# Side-chain swaps in a nanobody against an alphaproteobacterial conserved domain protein

The target was a conserved domain protein from Alphaproteobacteria.

Target sequence, possibly a single domain of the protein: MAAIYRVEGMTCQGCANSVSRAIETQTGATRALVDLTAGTVSVEGQVSEAEVRSAIEAAGFDFKGTV

Starting nanobody, numbered sequentially like the target: EVQLVESGGGLVQPGGSLRLSCAASGFTFGIDDSIHWVRRAPGKGEELVARIWLDDGTTYYADSVKGRFTISADISKNTAYLQMNSLRVEDTAVYYCARDRKEDIGYVLIVVDSHWGQGTLVTVSS

Predicted starting complex, target first:
Amino acid sequence: MAAIYRVEGMTCQGCANSVSRAIETQTGATRALVDLTAGTVSVEGQVSEAEVRSAIEAAGFDFKGTV
Amino acid sequence: EVQLVESGGGLVQPGGSLRLSCAASGFTFGIDDSIHWVRRAPGKGEELVARIWLDDGTTYYADSVKGRFTISADISKNTAYLQMNSLRVEDTAVYYCARDRKEDIGYVLIVVDSHWGQGTLVTVSS
Repeated sequence: MAAIYRVEGMTCQGCANSVSRAIETQTGATRALVDLTAGTVSVEGQVSEAEVRSAIEAAGFDFKGTV
Repeated sequence: EVQLVESGGGLVQPGGSLRLSCAASGFTFGIDDSIHWVRRAPGKGEELVARIWLDDGTTYYADSVKGRFTISADISKNTAYLQMNSLRVEDTAVYYCARDRKEDIGYVLIVVDSHWGQGTLVTVSS
């Protein structure tokens, strides 16, 4: 039950953790895992696309939709 | 043996308080960990209740429990806690704790270790 989203602006190790933390602190996601090589975030839990977008954009990264 | 053990559940009246504990055995909590509590009511899916990140103490709470529940951890005791105040009938559930350890490997964030407890039952009833 994981959804995968495309995110831009993730170019460093700290960025992956920042995106993961933003999602996990601002939504009910049980886990947010980031792949900077692919530019994706895998989000587990009962969390809507709108909630994930809000968290990513609030953290200063670009949400680019679903994969 | 590696395990998380939840305790502190029980029967309590509405408005009452309980403190749940989540003790690690066979491994230790560290700054790269997050600890979270999930609850499952009969016939319902799982709900993330609260989470704490051990590096800086940042917390998350579900809207349904904000202002009433407090998550904490004591790394020296290898134990996390959920203080539950102003309990309501709808808080009745089995409560599980979990610990995730994540690492950033070559620009990919992975979970390198994940543990779950067996659960502790909380019943809120008059």

None of these binders was made or tested, and all structures and binding effects were computed rather than measured.

## D100R

The first candidate put arginine in place of the binder's Asp100, a CDR3 residue that formed a salt bridge with Arg31 on a target strand. Its predicted binding fell far short of the starting design, which remained the running best. The complex could not be modelled with confidence. The swap would have set two positive charges face to face, so repulsion was a likely cause.

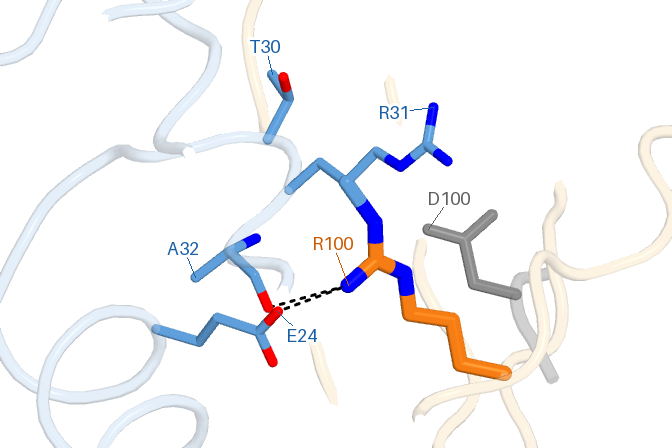
D100R, with the old side chain in gray, the new one in orange, and target Glu24, Thr30, Arg31 and Ala32 in blue. Only one of the repeated predictions is pictured each time, with dashes for its possible hydrogen bonds; only those that persist from model to model count as bonds in the text.

## W53Y, D104N and Y107N

In the binder's CDR2, Trp53 lay against the target's helical Arg21, Glu24 and Thr25. In CDR3, Asp104 grazed target Ala16, while Tyr107 touched target Cys12 and Leu36 and shared a backbone hydrogen bond with the latter. After the three swaps, predicted binding improved, and this candidate became the running best.

Tyr53 stayed against Arg21 and Thr25 and hydrogen-bonded to Glu24. Asn104 met target Gln13 and hydrogen-bonded to target Asn17, while Asn107 kept the Leu36 contacts and added a hydrogen bond to target Thr37. Elsewhere in the binder, the Gly106 backbone bonded to Gln13, Arg51 traded its Glu24 salt bridge for a bond to that residue's backbone, and Val108 eased away from target Asp35. The new polar contacts may have helped, but this comparison could not credit any single swap.

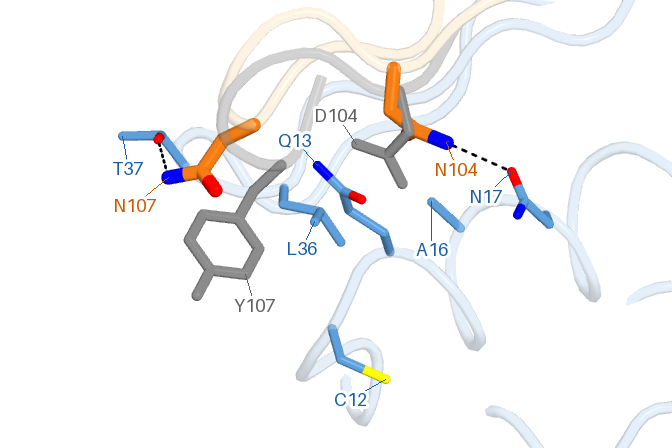
Y107N and D104N near target Cys12, Gln13, Ala16, Asn17, Leu36 and Thr37.

## T58V

The binder's Thr58, in CDR2, only brushed target Arg21 and Thr25. Swapping it for valine was predicted to leave binding about the same, and the running best was kept. Valine made equally faint contact, suggesting that the threonine hydroxyl contributed little at this edge of the interface.

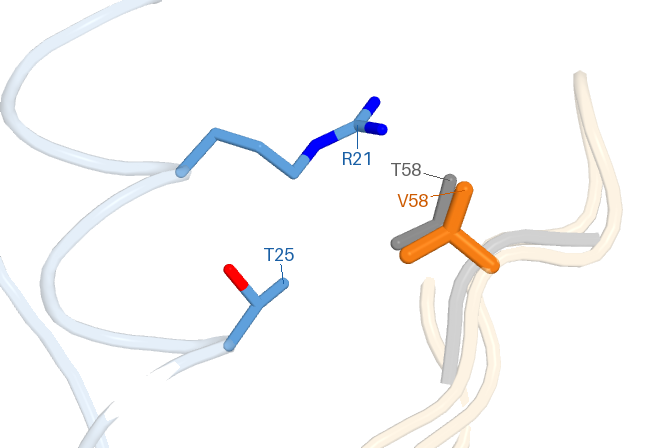
T58V beside target Arg21 and Thr25.

## Y53W

This candidate returned binder position 53 to tryptophan, replacing the tyrosine that rested on target Arg21 and Thr25 and hydrogen-bonded to Glu24. The prediction classed the swap as affinity-enhancing, making this the running best.

Trp53 lay across all three helix residues. Binder Arg51 regained its Glu24 salt bridge, though it lost its other contacts there and a bond to the backbone of target Ala29. The larger ring probably covered the helix better. The design now differed from the start only by D104N and Y107N, so that pair evidently accounted for the earlier gain.

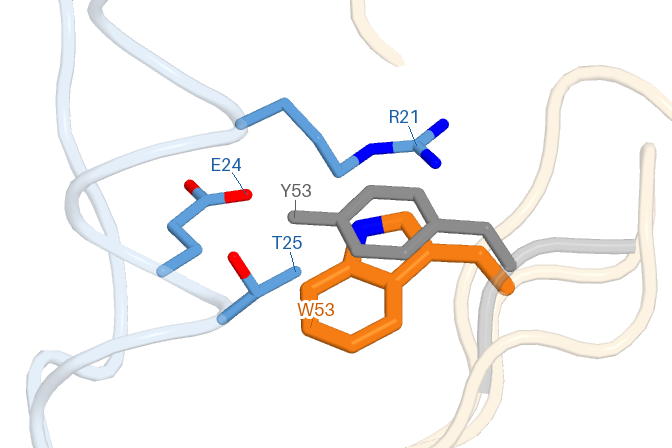
Y53W against target Arg21, Glu24 and Thr25.

## T58I, N104S and V108W

Before these swaps, binder Thr58 skimmed target Arg21 and Thr25, Asn104 touched target Gln13 and hydrogen-bonded to Asn17, and Val108 in CDR3 sat at the fringe of target Val34 and Asp35. The candidate showed a loss in predicted affinity and was set aside.

Ile58 remained peripheral, and Ser104 touched and hydrogen-bonded to Gln13 but made no bond to Asn17. Trp108 leaned on Asp35 and bonded through its backbone to Gln13, while binder Leu109 reached target Ala16. Serine may have been too short or tryptophan too bulky, but their effects were not separated.

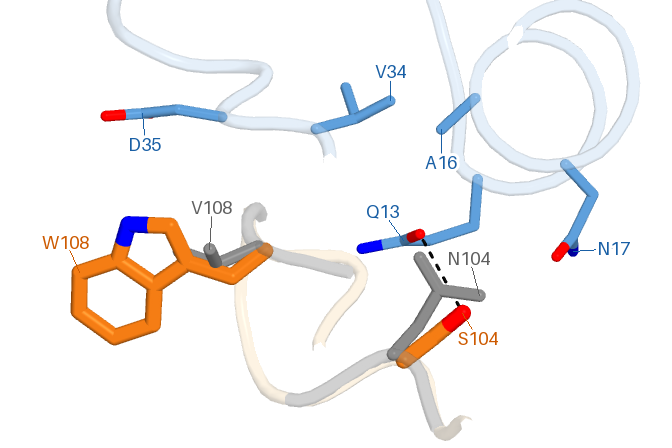
N104S and V108W with target Gln13, Ala16, Asn17, Val34 and Asp35.

## R51N

The binder's Arg51, in CDR2, formed a salt bridge with target Glu24 and a hydrogen bond to the backbone of target Thr30. With asparagine there, modelled binding appeared greatly diminished, and the running best stood. No reliable binding arrangement emerged. Short, neutral asparagine probably could not span the target's helix and strand as arginine had.

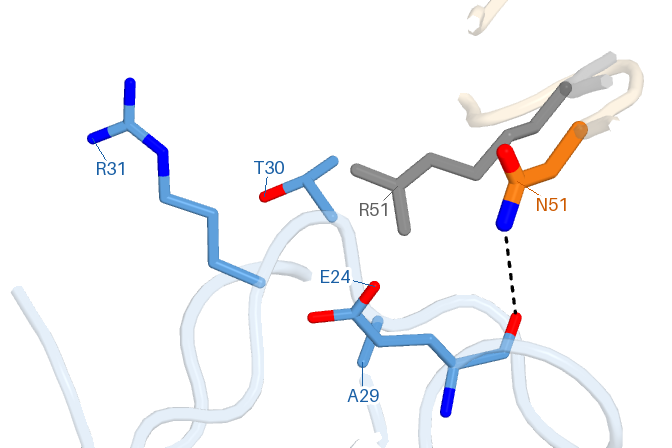
R51N near target Glu24, Ala29, Thr30 and Arg31.

## D100G

This swap removed the side chain of binder Asp100, the salt-bridge partner of target Arg31. The candidate was predicted to underperform the running best by a wide margin and was dropped.

Gly100 made no lasting contact, and binder Asn104 lost its bond to target Asn17. New contacts from binder Arg51 to target Thr30 and from binder Lys102 to the target's Ala32 backbone did not compensate. Since removing the charge and reversing it were both costly, the salt bridge itself likely mattered.

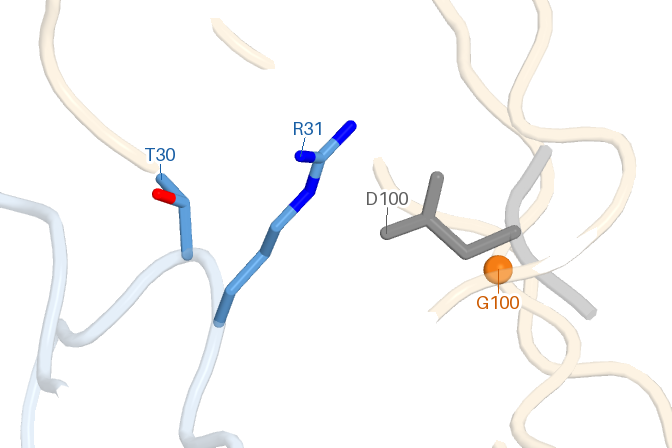
D100G beside target Thr30 and Arg31.

## K102S

The binder's Lys102, in CDR3, hydrogen-bonded to target Ser20, paired its charge with Glu24 and lay along Leu33. After the swap to serine, predicted binding was sharply reduced, so lysine stayed.

Ser102 had no consistent hold on the target. Binder Asn104 gained a hydrogen bond to target Gln13 as Gly106 lost its own, and binder Leu109 picked up contact with Leu33. Lysine probably suited this site because it combined a long nonpolar stem with a positive tip, and serine offered neither.

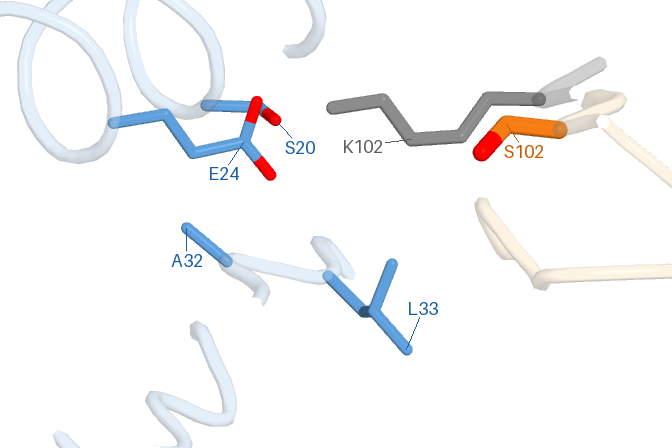
K102S with target Ser20, Glu24, Ala32 and Leu33.

## R51I, D55E and N107Y

Binder Arg51 held target Glu24 and the Thr30 backbone, and its CDR2 neighbour Asp55 formed a salt bridge with target Arg21. Binder Asn107 engaged target Leu36 and Thr37. Together, the three swaps were predicted to weaken binding severely, and none was carried forward.

The binder's placement was too uncertain for contacts to be read. Losing Arg51 was a plausible cause, given R51N, but the other swaps could also have contributed.

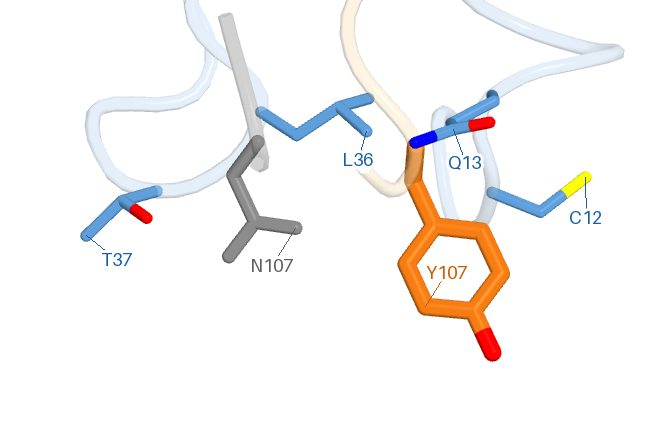
N107Y, with the variant laid onto the earlier design's pose, near target Cys12, Gln13, Leu36 and Thr37.

## L109V

The binder's Leu109, in CDR3, rested against Val34 on the target strand and shared a backbone hydrogen bond with it. The prediction classed the valine swap as strongly affinity-reducing, and leucine was retained.

Val109 preserved the backbone bond but lost the packing, while binder Lys102 gained a bond to the backbone of target Ala32. Backbone pairing was apparently not enough, and the shorter side chain probably left a nonpolar patch poorly covered.

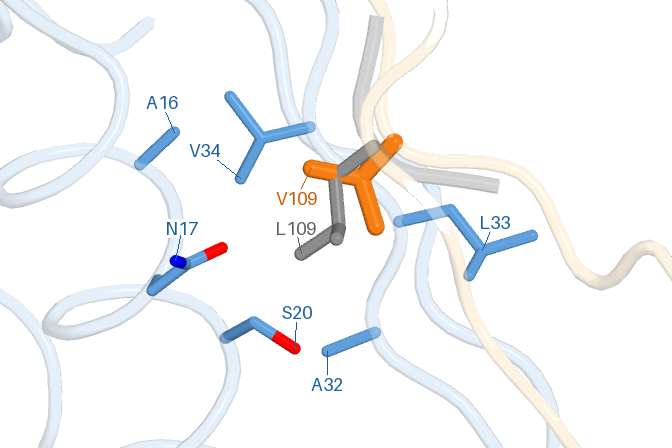
L109V among target Ala16, Asn17, Ser20, Ala32, Leu33 and Val34.

## R51T

Here threonine replaced binder Arg51, the link to target Glu24 and the Thr30 backbone. The candidate showed a large loss in computed affinity, leaving the running best in place. As with asparagine, no dependable model of the complex was obtained. A small polar residue seemed unable to stand in for arginine's reach and charge.

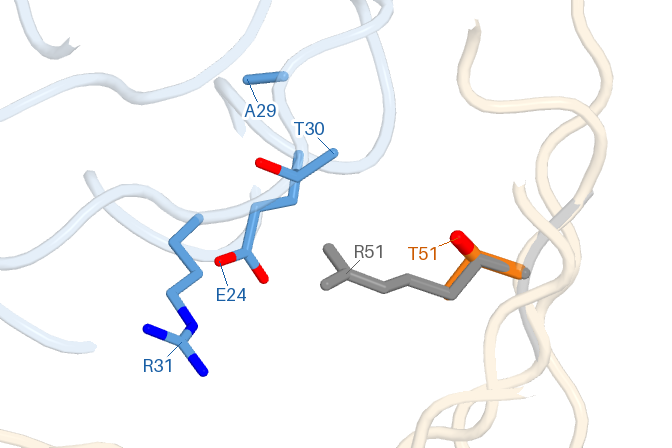
R51T, with the variant laid onto the earlier design's pose, near target Glu24, Ala29, Thr30 and Arg31.

## W53Q

Binder Trp53 covered Arg21, Glu24 and Thr25 on the target helix. With glutamine in its place, predicted binding appeared much diminished, and the swap was discarded. The candidate could not be positioned reliably on the target. Glutamine can form hydrogen bonds, but it presumably could not replace the broad, rigid face of the ring.

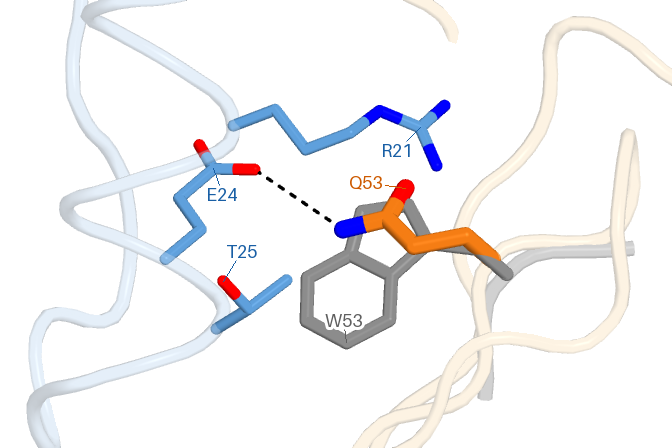
W53Q beside target Arg21, Glu24 and Thr25.

## D56E

The binder's Asp56, in CDR2, formed a salt bridge with target Arg21. Predicted binding of the glutamate candidate roughly matched the running best, which was kept. Glu56 made no persistent target contact, so this bridge seemed dispensable, perhaps because binder Asp55 also paired with Arg21.

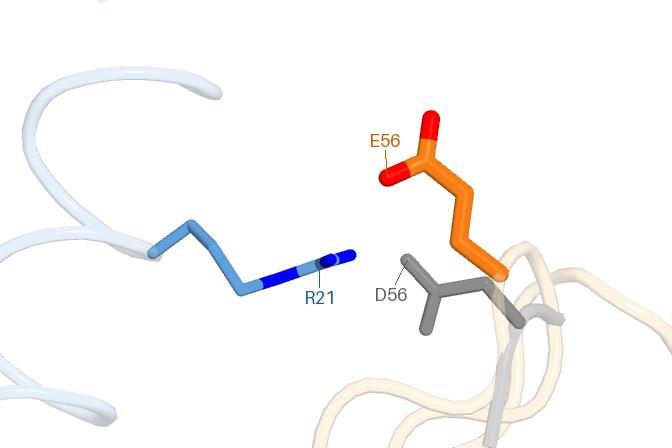
D56E near target Arg21.

## G106L

The binder's Gly106, in CDR3, hydrogen-bonded through its backbone to target Gln13. After the swap to leucine, predicted binding was reduced, and glycine stayed.

Leu106 found no stable partner, and neighbouring Asn107 lost its bond to target Thr37. Glycine allows backbone angles that other residues resist, and the loop may have needed that freedom to place its hydrogen bonds.

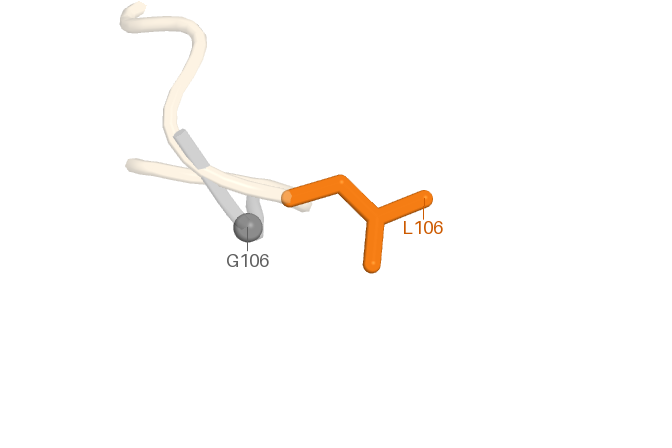
G106L, with no target residue close enough to be drawn.

## V108L

Binder Val108 made only glancing contact with target Val34 and Asp35. The swap to leucine was predicted to strengthen binding, and this candidate became the running best.

Leu108 settled against Asp35, and binder Leu109 gained contact with target Ala16. The extra carbon probably let this stretch of CDR3 fit more closely. Tryptophan had given similar contacts in a candidate that fared worse, but the accompanying swaps obscured its own effect.

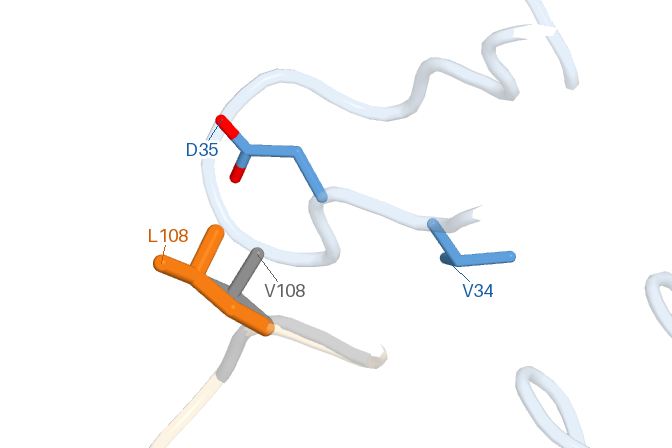
V108L beside target Val34 and Asp35.

## W53S

In the running best, binder Trp53 lay over target Arg21, Glu24 and Thr25 and also hydrogen-bonded to Glu24. The serine swap was classed as affinity-reducing in the prediction and was not adopted.

Ser53 scarcely reached Arg21. Binder Arg51 exchanged its Glu24 salt bridge for packing and a bond to that residue's backbone, and binder Tyr60 bonded to the backbone of target Gly28. Lost coverage of the helix was again the likely cost, although the contacts did not explain why serine was less damaging than glutamine had been.

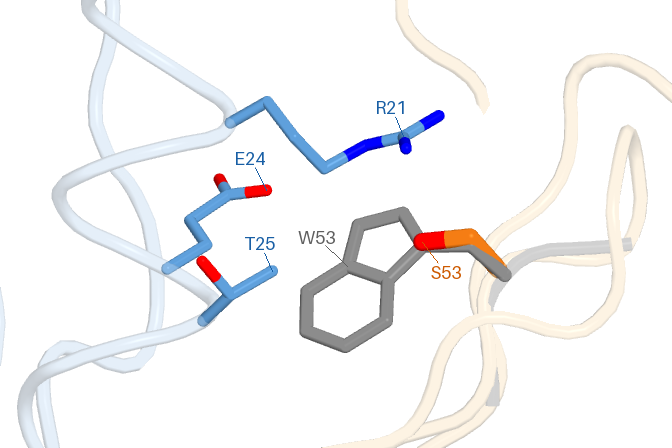
W53S with target Arg21, Glu24 and Thr25.

## W53Y, N107G and L108R

Binder Trp53 covered target Arg21, Glu24 and Thr25, Asn107 engaged the target loop at Leu36 and Thr37, and Leu108 rested on target Asp35. The three swaps gave a large loss in predicted affinity, and the running best was unchanged.

Tyr53 still hydrogen-bonded to Glu24 but no longer lay against it, and Gly107 kept only the backbone bond with Leu36. Arg108 stayed on Asp35 and added a salt bridge. Elsewhere in the binder, Arg51 touched Glu24 without its salt bridge, Gly106 released target Gln13, and Leu109 left target Ala16. These scattered losses apparently outweighed any benefit from the new charge pair, though no single swap could be blamed.

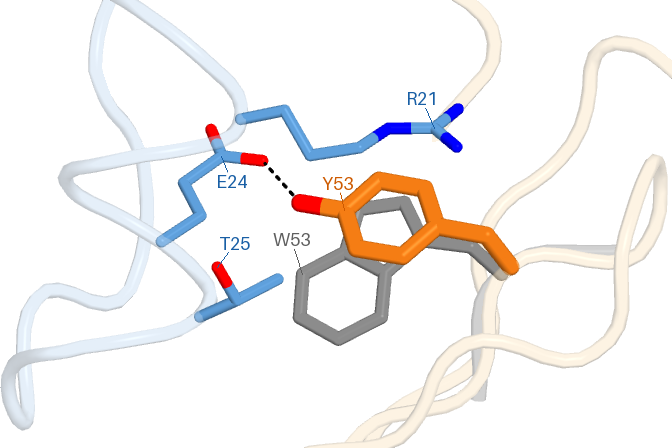
W53Y against target Arg21, Glu24 and Thr25.

## The design carrying D104N, Y107N and V108L

The best design overall differed from the start by D104N, Y107N and V108L. It was predicted to bind far better than the starting nanobody, and its interface was modelled with confidence.

Final sequence: EVQLVESGGGLVQPGGSLRLSCAASGFTFGIDDSIHWVRRAPGKGEELVARIWLDDGTTYYADSVKGRFTISADISKNTAYLQMNSLRVEDTAVYYCARDRKENIGNLLIVVDSHWGQGTLVTVSS

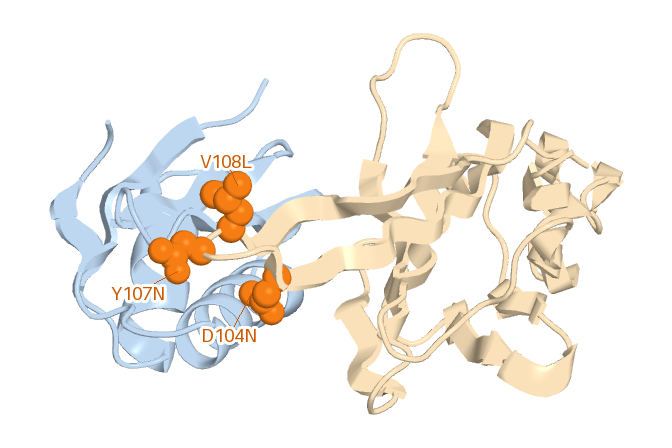
The whole final complex, with the target in pale blue, the binder in pale orange and the side chains that differ from the start as orange spheres.

## What the predictions favored against this target

The predictions favored long, positive side chains at binder positions 51 and 102, facing target Glu24, and an acidic Asp100 opposite target Arg31. They also favored close packing, with tryptophan at binder position 53 over the target helix and leucines at 108 and 109 along the target strand. In CDR3, the binder's Asn104 and Asn107 were favored as a pair, offering hydrogen bonds to target Asn17 and Thr37, with glycine preferred to leucine at 106.

The changes to avoid were removing the charges at binder positions 51, 100 or 102, shrinking Trp53 or Leu109, and adding bulk at Gly106. Conservative swaps at binder positions 56 and 58 were tolerated but brought no predicted gain.